# Fitting a minibinder to a PadR family regulator

This site on a PadR family transcriptional regulator from Nonomuraea poses a mixed chemical problem. Its helices expose aromatic rings and small nonpolar side chains, with arginines and lysines nearby. A binder has to cover the nonpolar surface while leaving those charges either solvated or paired.

Target sequence: MSLRIALLGLLEAKGPASGYDLAKSFARSLNHVWQAGHTQIYPELVKMDRDGLVEVQSEGARGRKIYAVTPEGHDLLHLWLNDHQPSVTPRSEIALQAFLAPLLDRSEAVDVLERIRKGFQERLDVLQCYPDPDNKPDFGGFALKLGLAQARAGIAWADECLAELRSREIKRPGQRPEA

Starting minibinder, 76 residues: SLNFDEEEKEALKEFYRQAMFDYIKDNFGIDADPEKVDLADYFKNPIIRDELVKSFRKLAEKEGDDYVLDEFLAEL

Predicted starting complex, target first:
Amino acid sequence: MSLRIALLGLLEAKGPASGYDLAKSFARSLNHVWQAGHTQIYPELVKMDRDGLVEVQSEGARGRKIYAVTPEGHDLLHLWLNDHQPSVTPRSEIALQAFLAPLLDRSEAVDVLERIRKGFQERLDVLQCYPDPDNKPDFGGFALKLGLAQARAGIAWADECLAELRSREIKRPGQRPEA
Amino acid sequence: SLNFDEEEKEALKEFYRQAMFDYIKDNFGIDADPEKVDLADYFKNPIIRDELVKSFRKLAEKEGDDYVLDEFLAEL
């Protein structure tokens, strides 16, 4: 479902385009928001054409198809943008690792949190290579701001947990409840 | 793995054709019009052919559509 919405959105924002143009957009402009490769994009465009959400506007001599959004595709996109309520608490493997961290020894928990922090730092580094969203409000500005905020919050959270783990003292040596 | 019908496979072959022309442009400096030039002519050069097959085999293995790439190459 969400891949159809992303394809409809790209076609509406940038105009009619080939599957190759759309694949390039996912690899460059949308990679930080929605990842999709050619094995997902091209079959989806075929299905969207069958379903009447897009149409082949033109076709090159060697079979290059240019897709355009139909009125039905436009209506679906705008219903989704206006009415769909995404979960603000999606499933997260990071949240699950954080919840289950008490199953680990201190050194193991530190290692897990440091790997998570490194992941958020790498994400932040990637996002900081994009143009400043405040200088040029265009497609992707709000999404980049969200990505930056999330990465920074993840680093801050990991640092807080690491500080707590590293400051703990063993109050009763060897004393653990045995099941 | 991935299971595409015939129309979907034909669409994916168009991806490979366009991507190979981009690769040739970026790596061999030949900016040919994909709508006018036959990709098969470049496959006659063993250096270009081997580099294209090697690079796109890696991509197809990663994406899981090796059999579509194989069909595309056989048609050249």
């Amino acid at each position: 479902m969400s891949l159809r919405i992303a394809l409809l959105g790209l076609l509406e924002a940038k105009g009619p385009a080939s599957g190759y143009d759309l694949a390039k957009s996912f690899a460059r402009s949308l990679n930080h928001v929605w990842q999709a490769g050619h094995t997902q994009i091209y079959p989806e465009l075929v299905k969207m054409d069958r379903d009447g959400l897009v149409e082949v506007q033109s076709e090159g001599a060697r079979g290059r198809k240019i897709y355009a959004v139909t009125p039905e595709g436009h209506d679906l996109l705008h219903l989704w943008l206006n009415d769909h309520q995404p979960s603000v608490t999606p499933r997260s493997e990071i949240a699950l690792q954080a919840f289950l961290a008490p199953l680990l020894d201190r050194s193991e928990a530190v290692d897990v949190l440091e790997r998570i922090r490194k992941g958020f730092q790498e994400r932040l580094d990637v996002l900081q290579c994009y143009p400043d969203p405040d200088n040029k409000p265009d497609f992707g500005g709000f999404a980049l701001k969200l990505g930056l905020a999330q990465a920074r919050a993840g680093i801050a959270w990991a640092d807080e947990c690491l500080a707590e783990l590293r400051s703990r003292e063993i109050k009763r040596p060897g004393q653990r409840p045995e099941a | 793995s991935l299971n595409f019908d015939e129309e979907e496979k034909e669409a994916l072959k168009e991806f490979y054709r366009q991507a190979m022309f981009d690769y040739i442009k970026d790596n061999f400096g030949i900016d040919a019009d994909p709508e006018k030039v036959d990709l098969a002519d470049y496959f006659k050069n063993p250096i270009i052919r081997d580099e294209l097959v090697k690079s796109f085999r890696k991509l197809a293995e990663k994406e899981g559509d090796d059999y579509v790439l194989d069909e595309f190459l056989a048609e050249l």

Nothing here was measured experimentally: all structures and binding effects are computational predictions.

In the starting model, the binder's first helix lies across target Tyr20, His38, Tyr42 and Pro43, and acidic residues near its beginning pair with target Arg50. A binder loop reaches the target's Gly60 to Arg64 segment, while the third and fourth helices also meet target His38. Each variant is made from the running best, initially this design, and compared with it.

## The first helix and its flanking contacts

E14I is predicted to be neutral and is not kept. Binder Glu14, in the first helix, rests against target Arg64, whereas isoleucine meets target Gly63. Binder Glu63 also gains a hydrogen bond to target Thr39. The glutamate's charge appears dispensable in this setting.

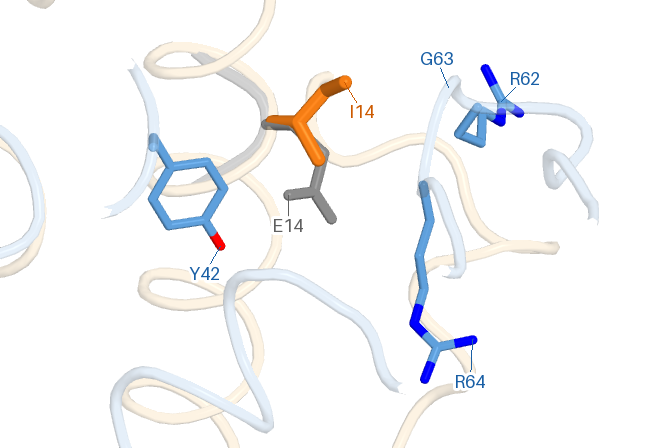
E14I beside target Tyr42, Arg62, Gly63 and Arg64, with the old side chain in gray, the new one in orange and target residues in blue. Here and below, any dashes link polar atoms that lie close in one sampled model; only those that persist from model to model count as bonds in the text.

With E14Q and F15I together, predicted binding is reduced. Binder Glu14 originally touches target Arg64, and Phe15 sits among target Tyr20, His38 and Tyr42. The variant cannot be placed reliably, so its contacts are unknown. Losing a flat ring among aromatic neighbours is a plausible cost, but the two replacements are not separated.

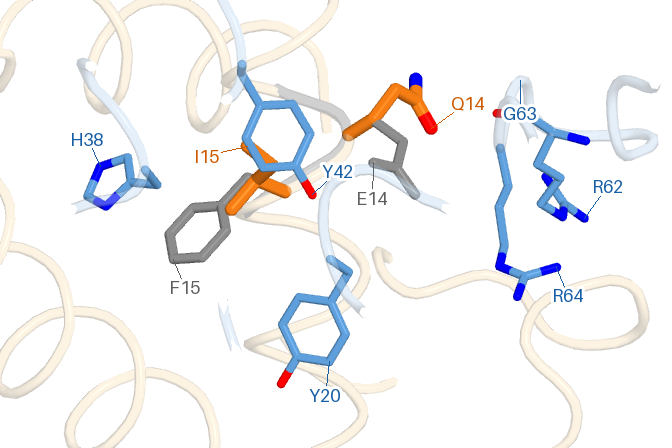
F15I and E14Q overlaid on the earlier pose, with target Tyr20, His38, Tyr42, Arg62, Gly63 and Arg64.

The predicted effect of L59N with E63H is negative. Both original residues lie in the binder's third helix and lean against target His38, and no dependable arrangement emerges for their replacements. Polar asparagine may cover that ring less well than leucine, though the new histidine could also contribute.

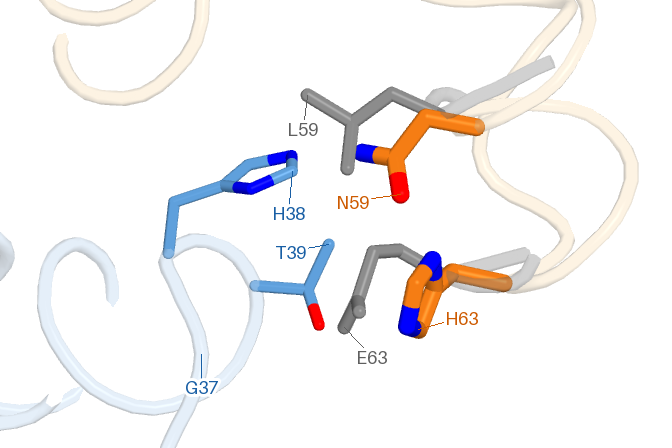
E63H and L59N overlaid on the earlier pose, with target Gly37, His38 and Thr39.

D22R is predicted to be deleterious. Binder Asp22, further along the first helix, touches and hydrogen bonds to target Tyr20. The variant's binding geometry is uncertain, but an arginine side chain cannot accept a hydrogen bond as a carboxylate does, and it might be repelled by nearby target Lys24.

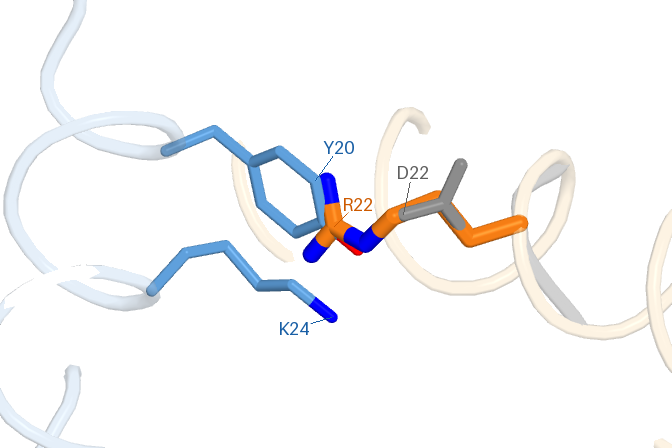
D22R overlaid on the earlier pose, with target Tyr20 and Lys24.

Combining the loop replacements L2G and V37R reduces predicted binding. Binder Leu2 contacts target Thr39, and Val37 only grazes target Arg62. Glycine removes a nonpolar side chain, while arginine could bring like charges together. Without a trustworthy model of the new complex, both explanations remain guesses.

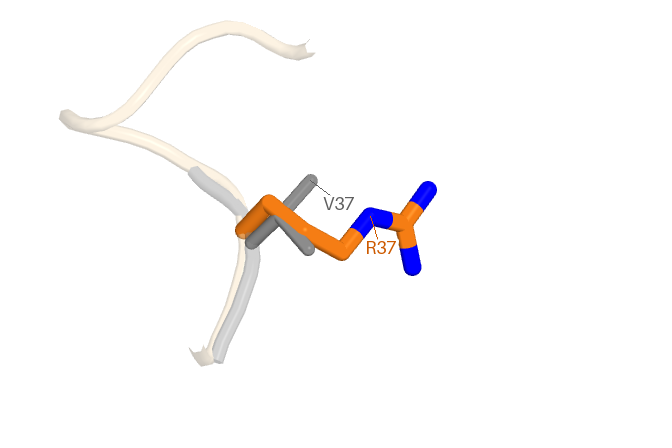
V37R, with no target residue near enough to be drawn.

F4L plus A19L has a negative predicted effect. Binder Phe4, in the opening loop, lies against target Pro43, while Ala19 in the first helix just brushes target Tyr20. The new side chains cannot be located with confidence. Crowding at position 19 is conceivable, but this pair does not establish it.

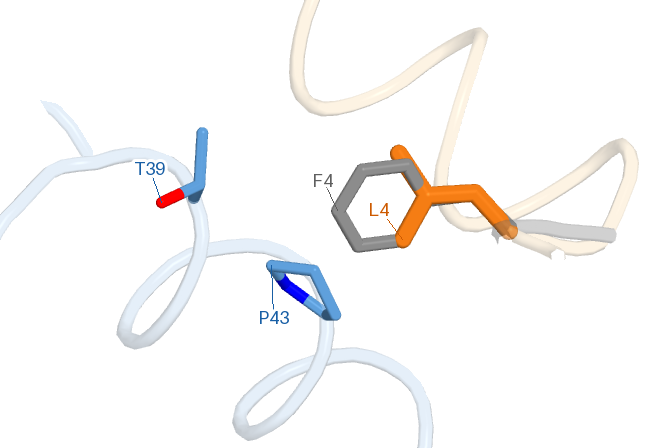
F4L overlaid on the earlier pose, with target Thr39 and Pro43.

For L12A, predicted binding is reduced. Binder Leu12 projects from the first helix toward target His38, Tyr42 and Pro43. Although the variant has no reliable placement, alanine's methyl group is probably too short to fill that space. The starting design remains the running best.

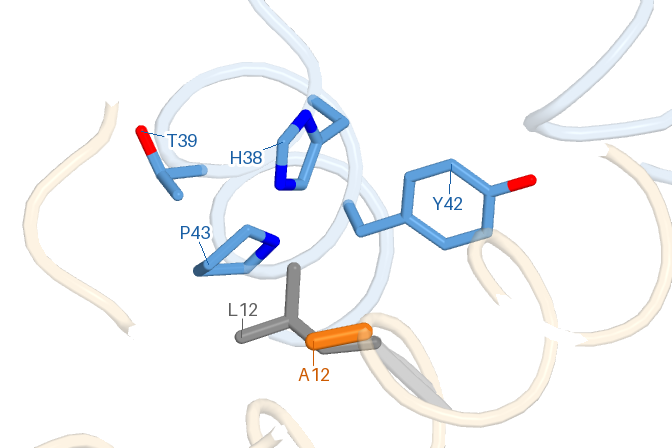
L12A overlaid on the earlier pose, with target His38, Thr39, Tyr42 and Pro43.

## Around target His38, Tyr42 and Arg62

E14D with S55K is predicted to be strongly beneficial, and both replacements enter the running best. Binder Asp14 keeps the contact with target Arg64, carrying the same charge on a shorter side chain. Position 55, in the third helix, has no consistent target contact as either serine or lysine. Elsewhere, binder Val37 gains a backbone hydrogen bond to target Arg62.

These modest contact changes do not readily explain so large a gain. Aspartate may allow a closer fit, or lysine may favor the helix in this acidic binder, but neither can be credited alone.

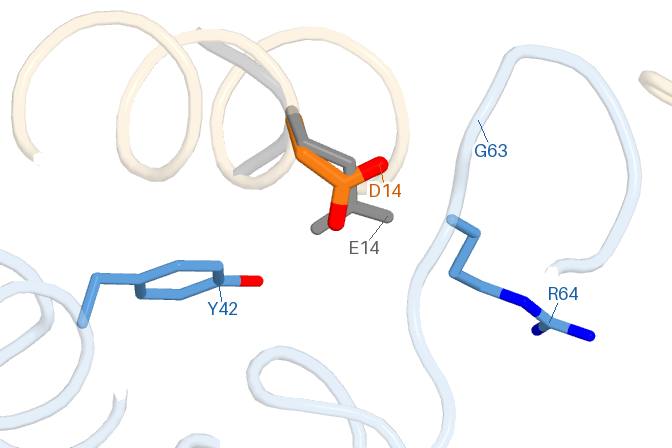
E14D with target Tyr42, Gly63 and Arg64.

L59N by itself has a large negative predicted effect. Binder Leu59 rests on target His38, whereas asparagine makes no lasting contact. Binder Tyr16 also loses its hydrogen bond and packing with that histidine, and Ala11 leaves target Tyr42. New hydrogen bonds to Tyr42, from binder Asp14 and the Phe15 backbone, do not compensate. The leucine seems to help organize the surface around His38.

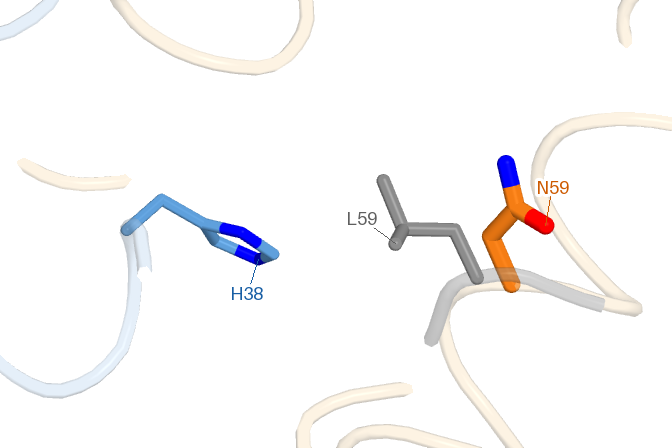
L59N with target His38.

When L12F accompanies E35H, predicted binding is greatly reduced. Binder Leu12 fits against target His38, Tyr42 and Pro43, while loop residue Glu35 touches target Ala61 and hydrogen bonds to its backbone. The variant settles into no convincing complex. Phenylalanine may be too bulky, histidine may substitute poorly for the carboxylate, or both.

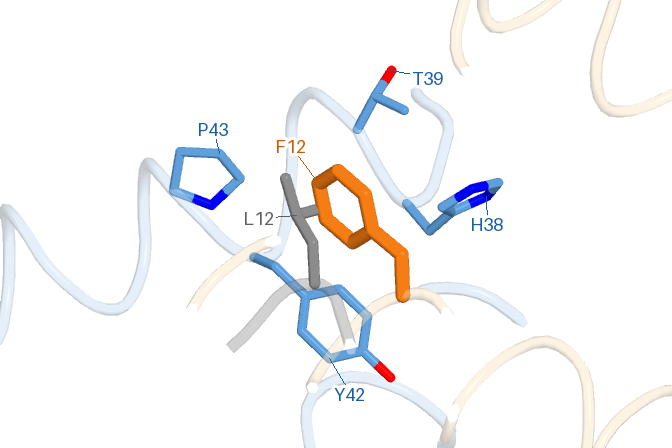
L12F with target His38, Thr39, Tyr42 and Pro43.

R17Y improves predicted binding and joins E14D and S55K in the running best. Both side chains at this first-helix position lie against target Arg62. Tyrosine removes a pairing of positive charges and offers an aromatic face, which generally suits a guanidinium group and may explain the gain.

Binder Asp14 and the Phe15 backbone also gain hydrogen bonds to target Tyr42, although these appeared with L59N too and so do not guarantee improvement. Meanwhile, binder Ala11 and Tyr16 lose packing against target Tyr42 and His38 respectively, and binder Pro34 loses a backbone hydrogen bond to target Arg62.

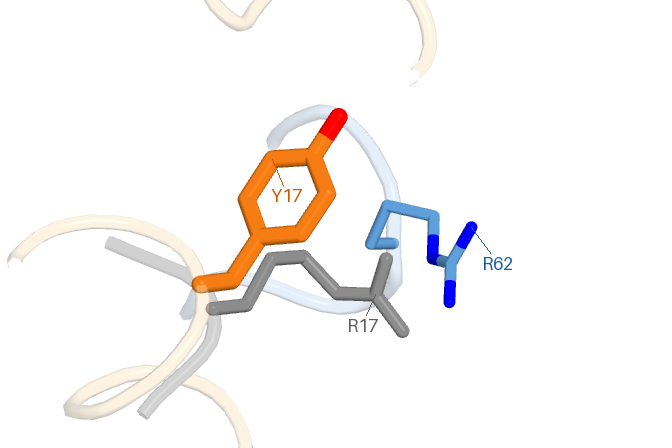
R17Y with target Arg62.

## The binder's loops and the Pro43 patch

F4L with E35D leaves predicted binding essentially unchanged, and neither is carried forward. Binder Phe4 touches target Thr39 and Pro43, but leucine reaches only Pro43, which binder Leu12 no longer contacts. Binder Asp35 retains the hydrogen bond to the target Ala61 backbone and exchanges packing against Gly60 and Ala61 for a salt bridge to target Arg64. The gains and losses may balance.

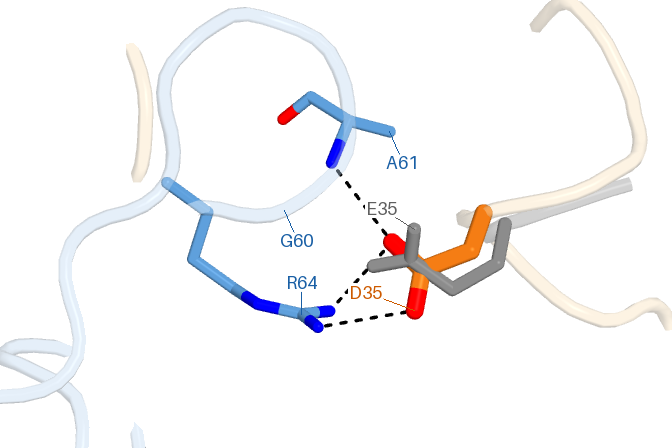
E35D with target Gly60, Ala61 and Arg64.

Pairing F4L with L12K is predicted to be strongly deleterious. Binder position 4 moves from target Thr39 and Pro43 to Lys47 and Arg50. Binder Lys12 keeps leucine's contacts with target Tyr42 and Pro43 but loses His38. The salt bridges from binder Asp5 and Glu8 to Arg50 disappear, as does the hydrogen bond from binder Tyr16 to His38. Since F4L is tolerated alongside E35D, the likelier cause is lysine bringing a charge into a largely nonpolar patch.

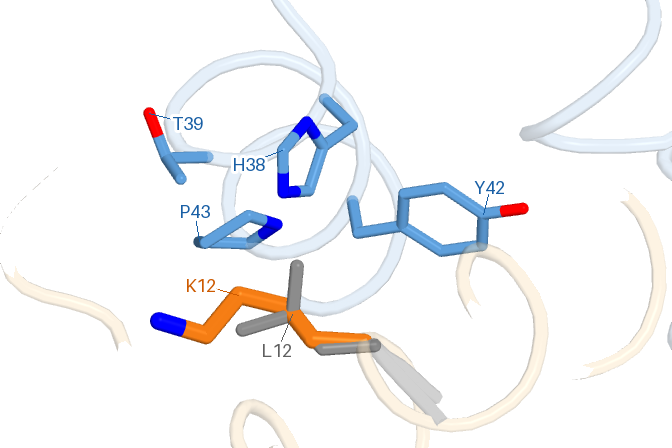
L12K with target His38, Thr39, Tyr42 and Pro43.

For Y17Q with E35M, the predicted effect is negative. Binder Gln17 still meets target Arg62 but has no aromatic face. Met35 gives up glutamate's contacts with target Gly60 and Ala61, including the backbone hydrogen bond. Binder Glu7 loses a salt bridge to target Lys65, and Asp14 leaves target Tyr42 as Ala11 returns to it. Either replacement could be responsible.

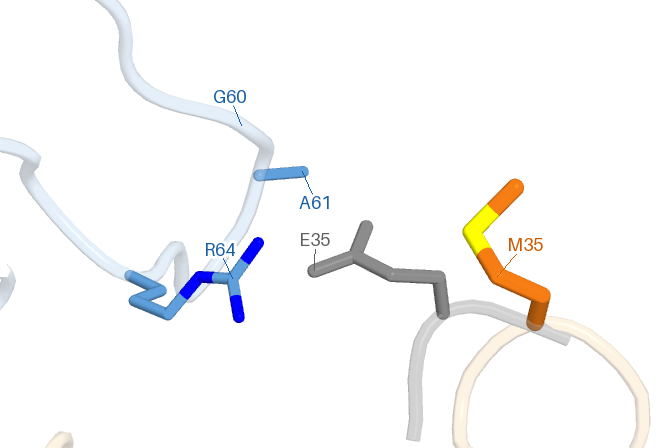
E35M with target Gly60, Ala61 and Arg64.

L12I and F15Y together are predicted to be neutral, so the running best stays. Binder Ile12 holds target Tyr42 and Pro43 but loses His38. Tyr15 preserves phenylalanine's contacts and adds target Ala23, while binder Ala11 regains Tyr42. Keeping a similarly sized aliphatic group at 12 and a ring at 15 apparently preserves the fit.

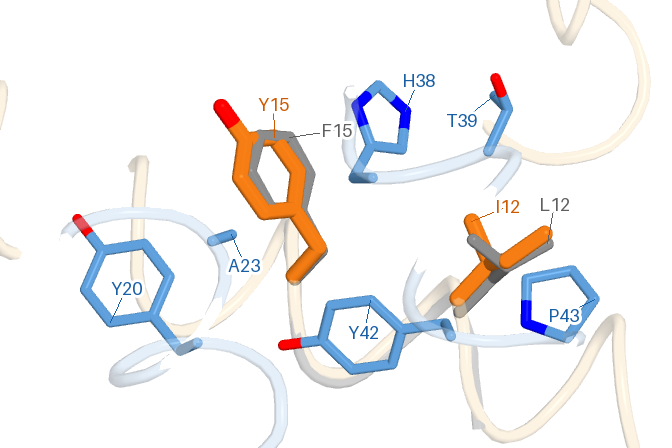
F15Y and L12I with target Tyr20, Ala23, His38, Thr39, Tyr42 and Pro43.

With E35D alone, predicted binding is about the same, and the replacement is not adopted. The shorter acid again hydrogen bonds to the target Ala61 backbone and trades packing against Gly60 and Ala61 for a salt bridge with Arg64. An added salt bridge need not help, perhaps because both charges must shed water to form it. Comparison with the F4L and E35D pair also suggests that F4L matters little in this background.

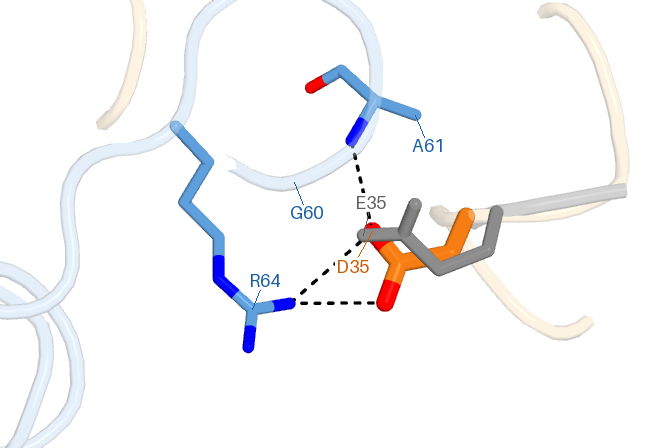
E35D beside target Gly60, Ala61 and Arg64.

L12R combined with Y17H sharply reduces predicted binding. Binder Leu12 contacts target His38, Tyr42 and Pro43, and Tyr17 contacts target Arg62, but the new complex is too uncertain to interpret. A penalty for charge at position 12 would agree with the lysine variant, although losing the tyrosine may add to it.

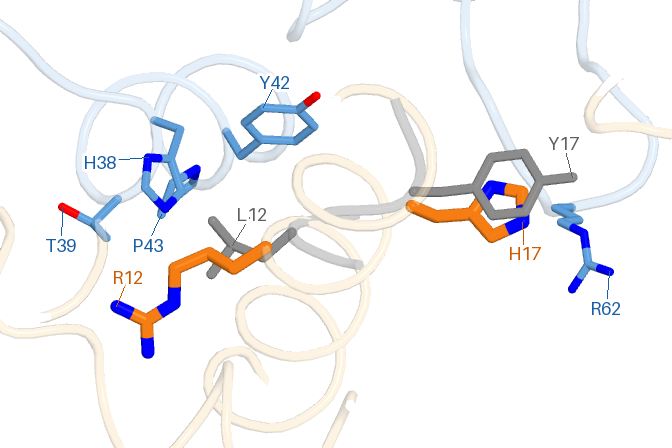
L12R and Y17H with target His38, Thr39, Tyr42, Pro43 and Arg62.

F4E is predicted to be deleterious. Glutamate abandons phenylalanine's place against target Thr39 and Pro43 and engages target Arg50 through a salt bridge and a backbone hydrogen bond. Binder Asp5 loses its own bridge to Arg50, Glu7 loses target Lys65, and Leu59 leaves target His38. The new acid seems to compete for an arginine that already has partners, at the expense of nonpolar contact.

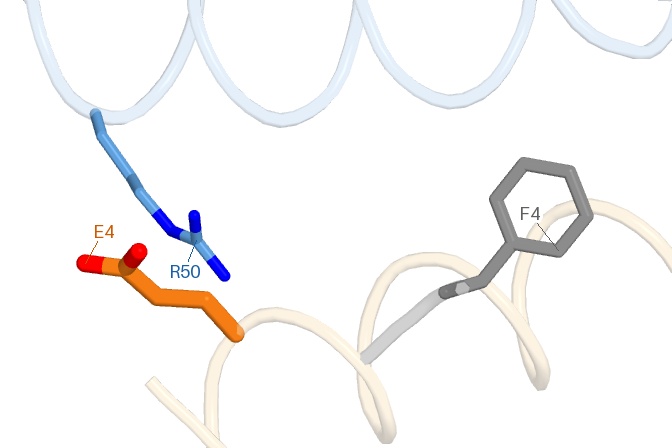
F4E with target Arg50, the old binder overlaid on the new pose.

## What the interface asks of a binder

The best design overall carries E14D, R17Y and S55K. Its predicted binding is greatly improved over the start, and its interface is modelled with confidence.

Final sequence: SLNFDEEEKEALKDFYYQAMFDYIKDNFGIDADPEKVDLADYFKNPIIRDELVKKFRKLAEKEGDDYVLDEFLAEL

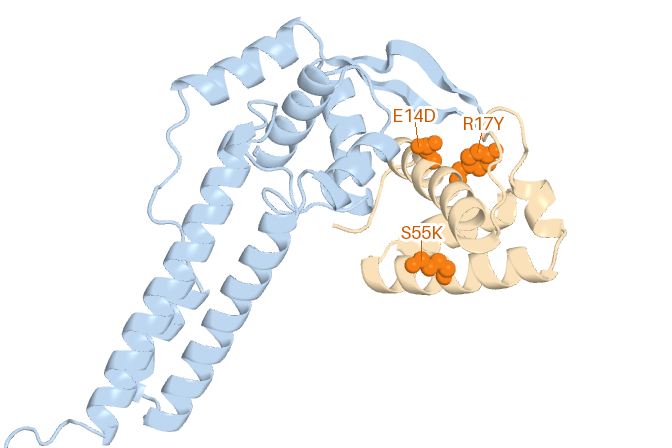
The whole final complex, with the target in pale blue, the binder in pale orange and side chains that differ from the start as orange spheres.

The predictions favor a nonpolar center over target Tyr20, His38, Tyr42 and Pro43. On the binder, that means a medium-sized aliphatic residue at 12, an aromatic ring at 15, leucine at 59, and phenylalanine or leucine at 4. Opposite target Arg62, they prefer tyrosine to arginine at binder position 17. Binder Asp14 and Lys55 are favored as a pair, with their separate contributions unresolved.

Around that center, the favored models pair binder Asp5, Glu7 and Glu8 with target Arg50, and binder Asp22 with target Tyr20 and Lys24. Either acid at binder position 35 can meet the target Ala61 backbone. Binder Tyr16 and Asp65 hydrogen bond to target His38, though neither is varied here.

The clearest things to avoid, on these predictions, are alanine at 12, asparagine at 59, arginine at 22 and glutamate at 4. Paired replacements also argue against a positive charge or a bulky ring at 12. Overall, the models favor keeping the nonpolar center intact over adding polar contacts that disturb it.